The binder covered a surface of bacterial superoxide dismutase where helices and neighboring loops present aromatic side chains among polar and charged ones. No experiments were involved: the structures and the effects on binding were all predicted by computation.

Target sequence: MTYILPALDYAYDALEPHFDKLTMEIHHSKHHQAYVNNANAALEATPELLALDPEELIANLDKVPEAKRTAVRNNAGGHVNHSFFWKGLKTGTVLGGKLKQAIEKDFGSVEAFQAEFEQAAATRFGSGWAWLVIENGKLAVVSTPNQDTPLMGKGVAGVSGTPIIGLDVWEHAYYLNYQNRRPDYIKAFWNVVNWDEAERRFEALS

Starting minibinder, 79 residues: VEDIEDPEEVLSLFVSFGVFLEIWKEEIEYMDEETRRNLERKKRVLRENPELQEELIRELMENGYSEEAAREILKEILR

In silico complex, binder last:
């Protein structure tokens, strides 16, 4: 099997009290592991596709046999999204630098950006993700259902761009600690965004 | 005003439960009393709403389950 569960750079309790230890442990060790296992199983008969980087694979879903395409979309998508998500989390970082300037330019203020992001996360029907993306030098807020990602492109995910920040709004991300209070979970996210990683991602693409 | 569960929130929760049913069965063991009460309210809404049950089945099928498997998952959720 080619895909493996990536290790976290931090302990499961590192994001307390905002993202609780129990949720982080189950989310990473059970949910993300399930996406990895299911993606490997779906691609078992096509080792040449499994050898692709998972981001490259999901950008090319039309190359997956039709019978396996949905399983790969959901499970390789889930693997990509969660690998991205963990790296984007850390307490104690501060938004600054070029990313802050770009946010102020493209949204008018940091507060306006946060309001738009929170609205996208709160109003995403069902399970999915909210994103800050960059495309052609411009930042935008988008959301996707299920395990779709802007990396899949507009024809598959309905949106495009390269993610800078992502927030998982599947209930497995917050229900044990927040129940139906998704808005409280979203507010808490701002305390655990890894702004250093977001800056690195932004600078790599600008 | 009585507690009225939003059907979209009920559906969203049970899509998440159903896609990873065995993981959610384990998670139930960790739920505190507030969370269990929330879950039971949502289960009651789902149990009492056949249209919502059919919508859950359709959502599970979009996540890769056969209709037969989706109906078994619904039965397990309502148990």
């Amino acid at each position: 099997m080619t895909y493996i569960l990536p290790a976290l750079d931090y302990a499961y309790d590192a994001l307390e009290p905002h993202f609780d230890k129990l949720t982080m442990e189950i989310h990473h060790s059970k949910h993300h592991q399930a996406y990895v296992n299911n993606a490997n199983a779906a691609l078992e008969a096509t080792p040449e596709l499994l050898a692709l980087d998972p981001e490259e694979l999901i950008a090319n879903l039309d190359k997956v046999p039709e019978a396996k395409r949905t399983a790969v979309r959901n499970n390789a998508g889930g693997h990509v999204n969660h690998s991205f998500f963990w790296k984007g989390l850390k307490t104690g970082t501060v938004l600054g630098g070029k990313l802050k300037q770009a946010i102020e330019k493209d949204f008018g203020s940091v507060e306006a950006f946060q309001a738009e992001f929170e609205q996208a996360a709160a109003t995403r029907f069902g399970s999915g993700w909210a994103w800050l993306v960059i495309e052609n030098g411009k930042l935008a807020v988008v959301s996707t259902p299920n395990q779709d990602t802007p990396l899949m492109g507009k024809g598959v995910a309905g949106v495009s761009g390269t993610p800078i920040i992502g927030l998982d709004v599947w209930e497995h991300a917050y229900y044990l600690n927040y129940q139906n209070r998704r808005p409280d979970y979203i507010k808490a996210f701002w305390n655990v965004v890894n702004w250093d990683e977001a800056e690195r991602r932004f600078e790599a693409l600008s | 005003v009585e507690d009225i569960e939003d059907p979209e929130e009920v559906l969203s929760l049970f899509v998440s439960f159903g896609v990873f049913l065995e993981i959610w069965k384990e998670e139930i063991e960790y739920m505190d009393e507030e969370t269990r009460r929330n879950l039971e309210r949502k289960k009651r809404v789902l149990r009492e709403n056949p249209e919502l049950q059919e919508e859950l089945i359709r959502e599970l099928m979009e996540n890769g389950y056969s209709e037969e498997a989706a109906r078994e998952i619904l039965k397990e959720i309502l148990r």

The binder's first helix lay against target F125, W170 and E171, its second against target I26, K30, H31 and H172, and its third against target Y175 and Q179 to R181. Each variant was made from, and compared with, the best design so far, called the working design.

## Variant 1

The replacements were F20→M, E27→H and E34→K. F20 had packed against target H31, A34 and Y35, E27 had touched target I26 and hydrogen-bonded to H31, and E34 had formed a salt bridge with target R181.

The prediction read as a probable loss in affinity, so the starting design was kept. M20 held the same partners, but H27 lost the hydrogen bond and K34 put a positive charge beside target R181. Any of the three could have contributed.

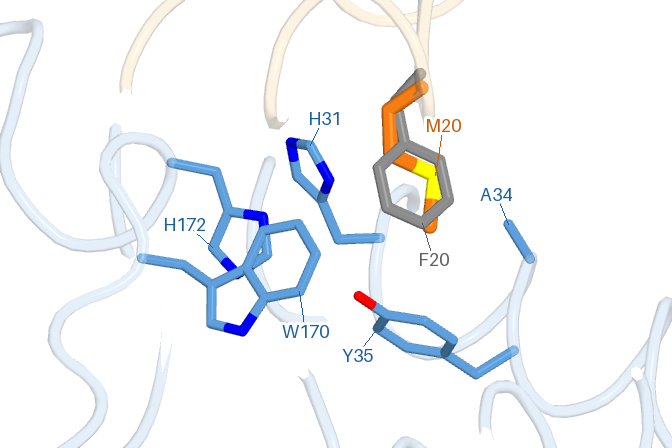
F20→M near target H31, A34 and Y35, with the old side chain gray, the new one orange and target residues blue. Each close-up shows one of several predicted models, with close polar atoms joined by dashes; the text goes by what most predictions agree on, which may be fewer bonds.

## Variant 2

This variant paired E2→N with S16→D. E2 had no steady contact, and S16 only grazed target S127, W170 and E171.

Where these replacements were made, predicted affinity climbed, and the variant became the working design. N2 remained free, whereas D16 packed against target W170, E171 and H172, hydrogen-bonding to the backbone of the latter two and to the H172 side chain. A carboxylate accepts hydrogen bonds well, which probably outweighed repulsion from E171. Binder F20 also exchanged target A34 for W170 and H172, and binder E27 reached target L176.

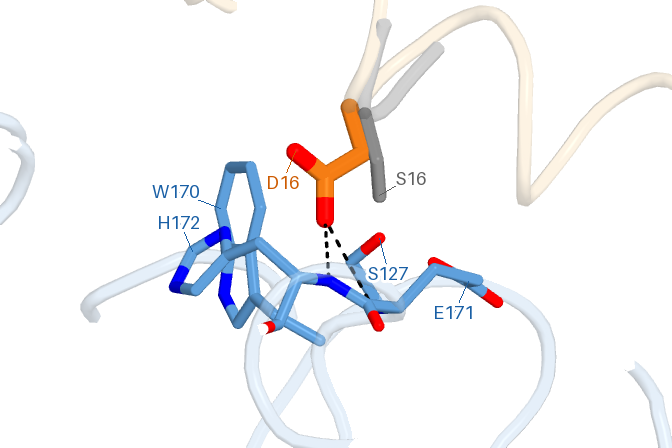
S16→D beside target S127, W170, E171 and H172.

## Variant 3

E8→V, I23→Q and E27→W came next. E8 had rested on target F125, I23 on target K30 and H31, and E27 on target I26 and L176.

The result was a predicted affinity loss, and the variant was dropped. V8 still touched target F125 and W27 met target I26, H31 and H172, but Q23 lost target K30. Polar glutamine may have packed less well than isoleucine, or tryptophan may have been too bulky.

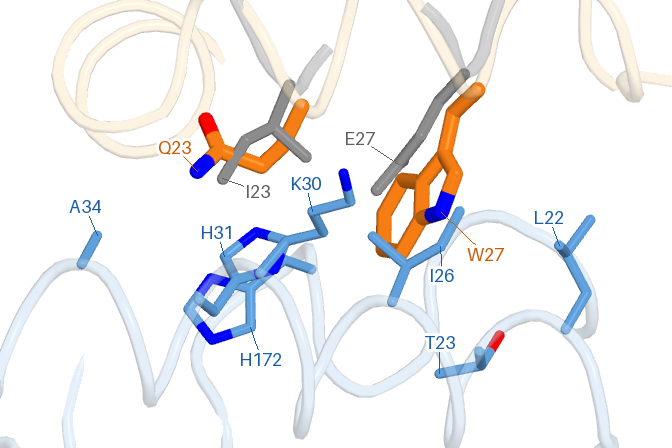
E27→W and I23→Q near target I26, K30, H31 and H172.

## Variant 4

The replacements were L11→Y, E34→D and E62→R. In the working design, L11 brushed target F125, E34 brushed target Q179 and R181, and E62 brushed target T70 and N74.

The calculation suggested no real difference in affinity, and the working design stood. Y11 packed against target F125, D34 had no steady partner, and R62 stayed marginal. The added aromatic contact brought no evident benefit.

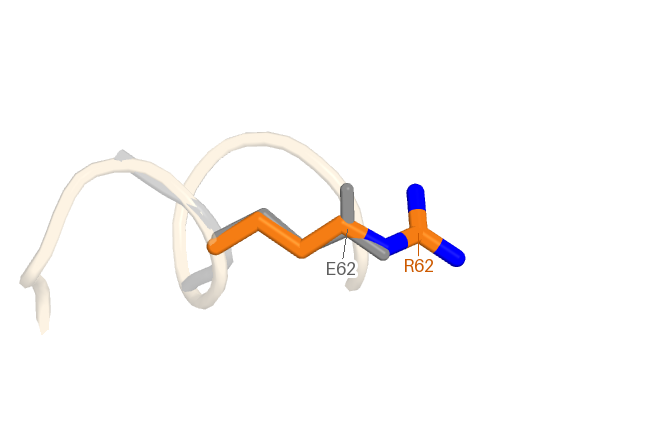
E62→R, with no target residue near enough to be drawn.

## Variant 5

E8→K and E9→V accompanied L39→A. E8 had lain against target F125, E9 had grazed target N180, and L39 had made a backbone hydrogen bond to target Y175.

With these replacements, modelled affinity was preserved, and none was adopted. All three contacts survived, although binder W24 lost target E171 and binder E27 lost target L176. A backbone bond needs no particular side chain, which probably let alanine serve.

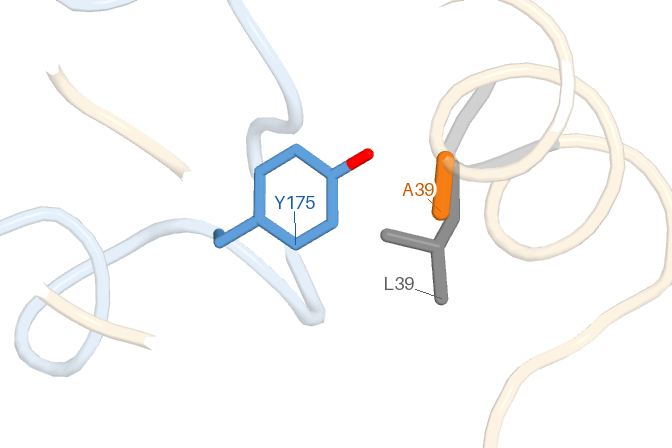
L39→A beside target Y175.

## Variant 6

E8→K returned with E26→Q and E34→G. E8 had touched target F125, E26 had formed a salt bridge with target K30, and E34 had skimmed target Q179 and R181.

The variant gave predicted parity in affinity and was set aside. K8 kept its contact, Q26 scarcely reached target K30, and G34 had no lasting partner. The salt bridge seemed dispensable, perhaps because water competes for charged groups.

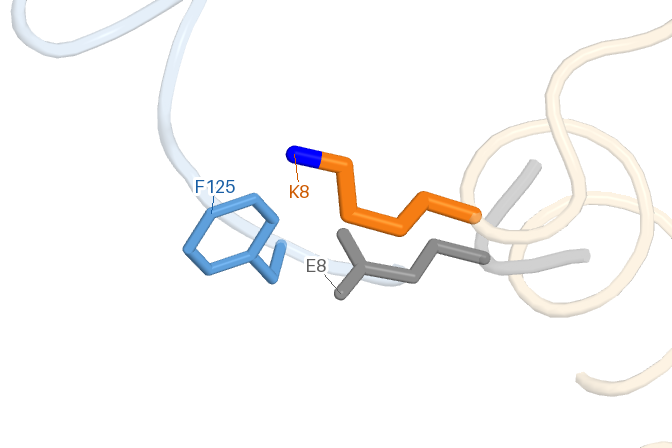
E8→K beside target F125.

## Variant 7

This variant combined W24→N and E34→Y. W24 had packed against target E171, H172 and Y175, while E34 lay at the fringe of target Q179 and R181.

The prediction pointed to a large loss in affinity, and the variant was rejected. The binder could not be placed reliably, so no new contacts could be described. Since position 34 had tolerated aspartate and glycine, removal of the broad indole ring was the likelier cause, though tyrosine could have contributed.

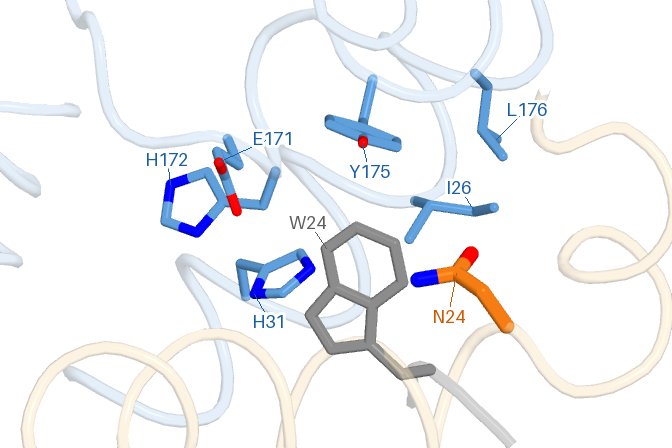
W24→N with target H31, E171, H172 and Y175.

## Variant 8

The replacements were I4→P, E8→R and E27→M. I4 had no stable partner, E8 touched target F125, and E27 lay against target I26 and L176.

Where these were made, computed affinity rose, and all three entered the working design. P4 packed against target N180, to which binder N2 gained a backbone hydrogen bond, and R8 stayed on target F125. M27 touched target I26, H172 and L176. Flexible, nonpolar methionine plausibly suited this largely hydrophobic patch better than glutamate or the rigid rings tried earlier, but proline may also have helped by steadying the binder's N-terminal loop.

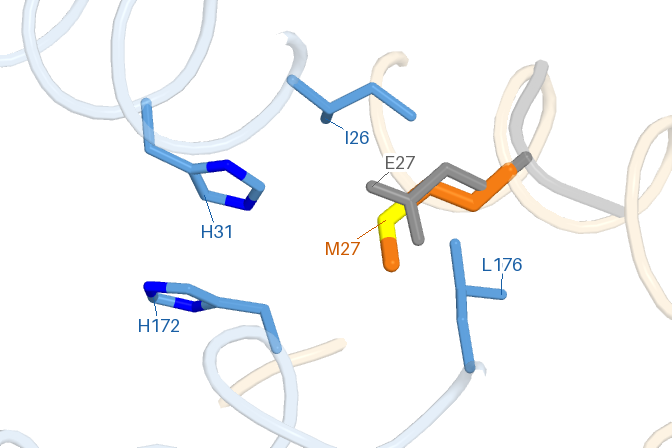
E27→M among target I26, H31, H172 and L176.

## Variant 9

N38→H was paired with N63→Q. N38 had hydrogen-bonded to target Y175 and N180 and packed against Y175 and Q179. N63 had made a backbone hydrogen bond to target N74.

The predicted reading was probably no real difference, so neither was kept. H38 retained only target Q179, and binder L39 lost its bond to target Y175. Q63 kept its bond and added one to target N146, possibly offsetting those losses.

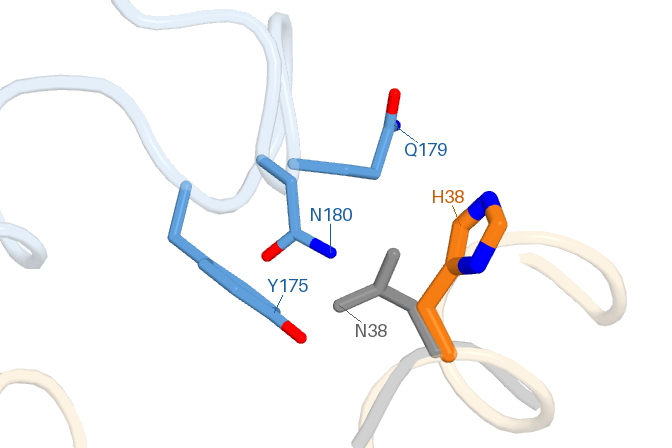
N38→H near target Y175, Q179 and N180.

## Variant 10

I23→L and E26→K both fell in the second helix. I23 had packed against target K30 and H31, and E26 had paired with the charge of that same lysine.

With both in place, predicted affinity fell, and the variant was discarded. L23 kept the same partners, while K26 lost steady contact. Because neutral glutamine had been tolerated at position 26, repulsion from target K30 or leucine's different shape was a likelier explanation than the missing salt bridge alone.

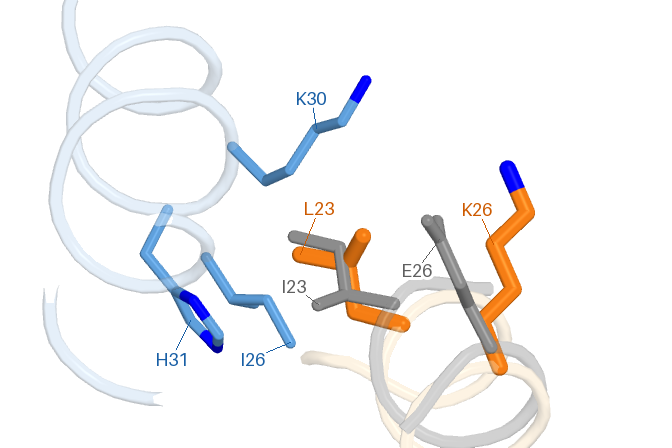
I23→L and E26→K near target I26, K30 and H31.

## Variant 11

The replacements were E9→D and E34→R. E9 had lightly touched target N180, and E34 had lightly touched target Q179 and R181.

The outcome was predicted parity, leaving the working design unchanged. D9 had no steady contact, and R34 sat near the like charge of target R181. This tolerance cast doubt on charge reversal as the sole cause of the result in variant 1.

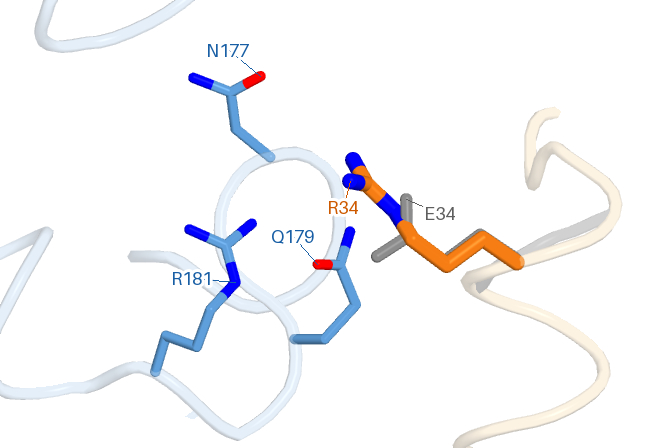
E34→R near target N177, Q179 and R181.

## Variant 12

I23→S came with M31→V. I23 had rested against target K30 and H31, and M31 against target Y175 and L176.

The calculation indicated a large loss in affinity, and neither was carried forward. S23 touched and hydrogen-bonded to target H31 but lost K30, while V31 left target Y175 and hardly reached L176. Shortening both side chains probably removed more nonpolar packing than a hydrogen bond could repay.

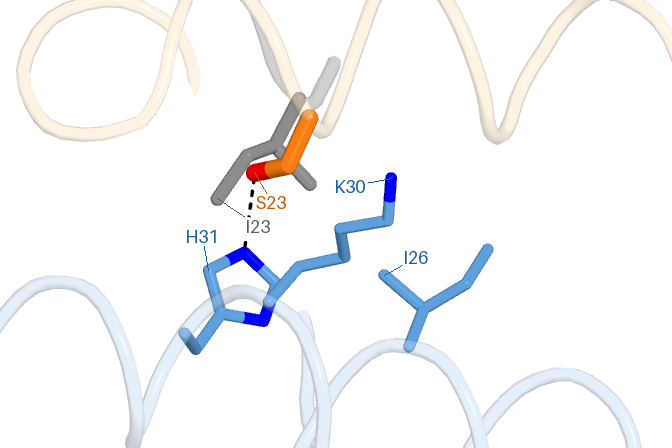
I23→S near target I26, K30 and H31.

## Variant 13

This variant carried E5→T, F20→H and L39→F. E5 had no regular partner, F20 packed against target H31, Y35, W170 and H172, and L39 had its backbone bond to target Y175.

Where these were made, expected affinity held level, and the working design was retained. T5 stayed free, H20 lost target H172 but hydrogen-bonded to Y35, and F39 added packing against target Y175. Binder Y30 gained target I26, while binder P4 and M31 lost target N180 and L176, respectively. Gains and losses may have cancelled.

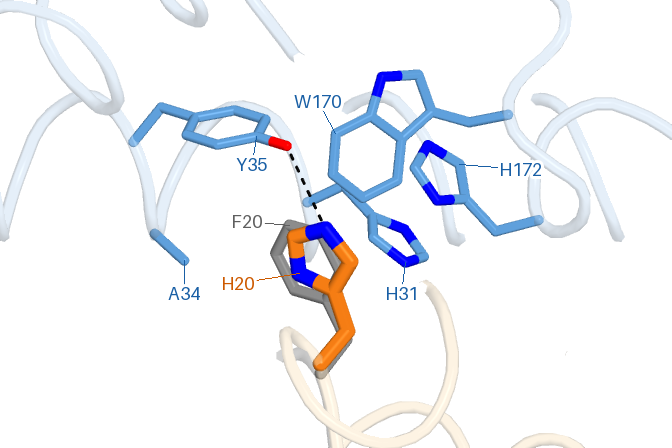
F20→H among target H31, Y35, W170 and H172.

## Variant 14

F20→H was combined with N38→H and N63→Q. F20 had occupied the target's aromatic cluster, N38 had engaged target Y175, Q179 and N180, and N63 had bonded to target N74.

The combination yielded predicted parity and was not adopted. H20, H38 and Q63 repeated their earlier contacts. Binder K42 gained a hydrogen bond to target N180 as binder N2 and P4 lost touch with it, and binder L39 lost its backbone bond. The contacts again appeared to be rearranged without net benefit.

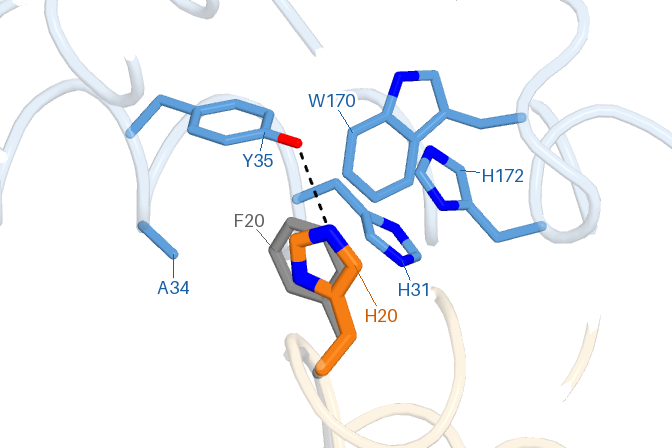
F20→H with target H31, A34, Y35, W170 and H172.

## Variant 15

The replacements were S12→E, W24→N and Y30→R. S12 had touched target G126 and hydrogen-bonded to E171, W24 had lain against target E171, H172 and Y175, and Y30 against target L22.

The prediction read as a probable loss in affinity, and the working design stood. E12 bonded to the backbone of target G126 and formed a salt bridge with R182, though near the like charge of E171. R30 added a salt bridge to target E25, and binder F17 met target Y175, but N24 merely grazed target H31. The new contacts probably could not make up for the missing tryptophan.

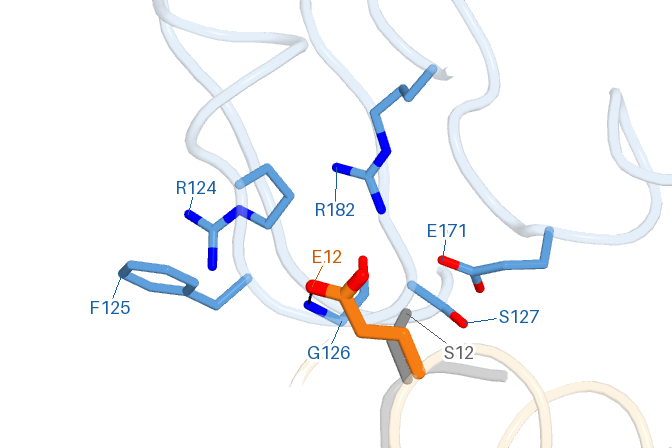
S12→E near target G126, E171 and R182.

## The final design and its target

Variant 8 was the best overall, with predicted binding far better than at the start. It carried E2→N, I4→P, E8→R, S16→D and E27→M, and its interface was modelled with confidence.

Final sequence: VNDPEDPREVLSLFVDFGVFLEIWKEMIEYMDEETRRNLERKKRVLRENPELQEELIRELMENGYSEEAAREILKEILR

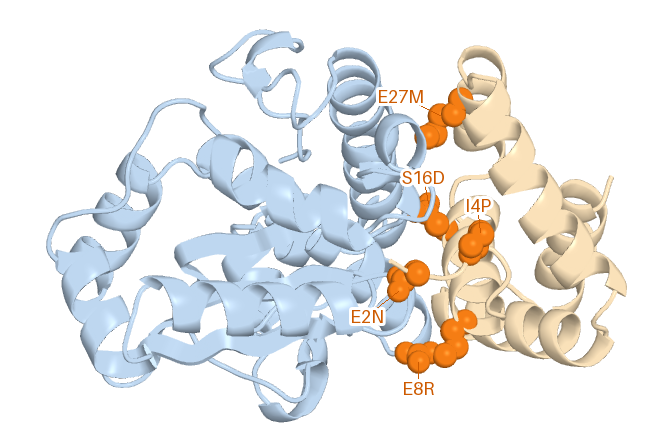
The final complex, with the target pale blue, the binder pale orange and side chains that differ from the start as orange spheres.

Because replacements always came in groups, individual roles remained inferences. The predictions favored a nonpolar binder face: I23 against target K30 and H31, a large aromatic W24 against target H172 and Y175, and flexible M27 and M31 around target L176. They also favored a short hydrogen-bond acceptor, D16, at the backbone of target E171 and H172, and possibly P4 beside target N180. Binder position 20 accepted a phenylalanine or histidine ring, while positions 8, 9, 34 and 39 tolerated varied side chains.

The predictions disfavored every variant that replaced binder I23 or W24, even when new hydrogen bonds or salt bridges formed. With less certainty, they argued against a shorter side chain at binder position 31, a ring at 27, and a positive charge at 26 facing target K30.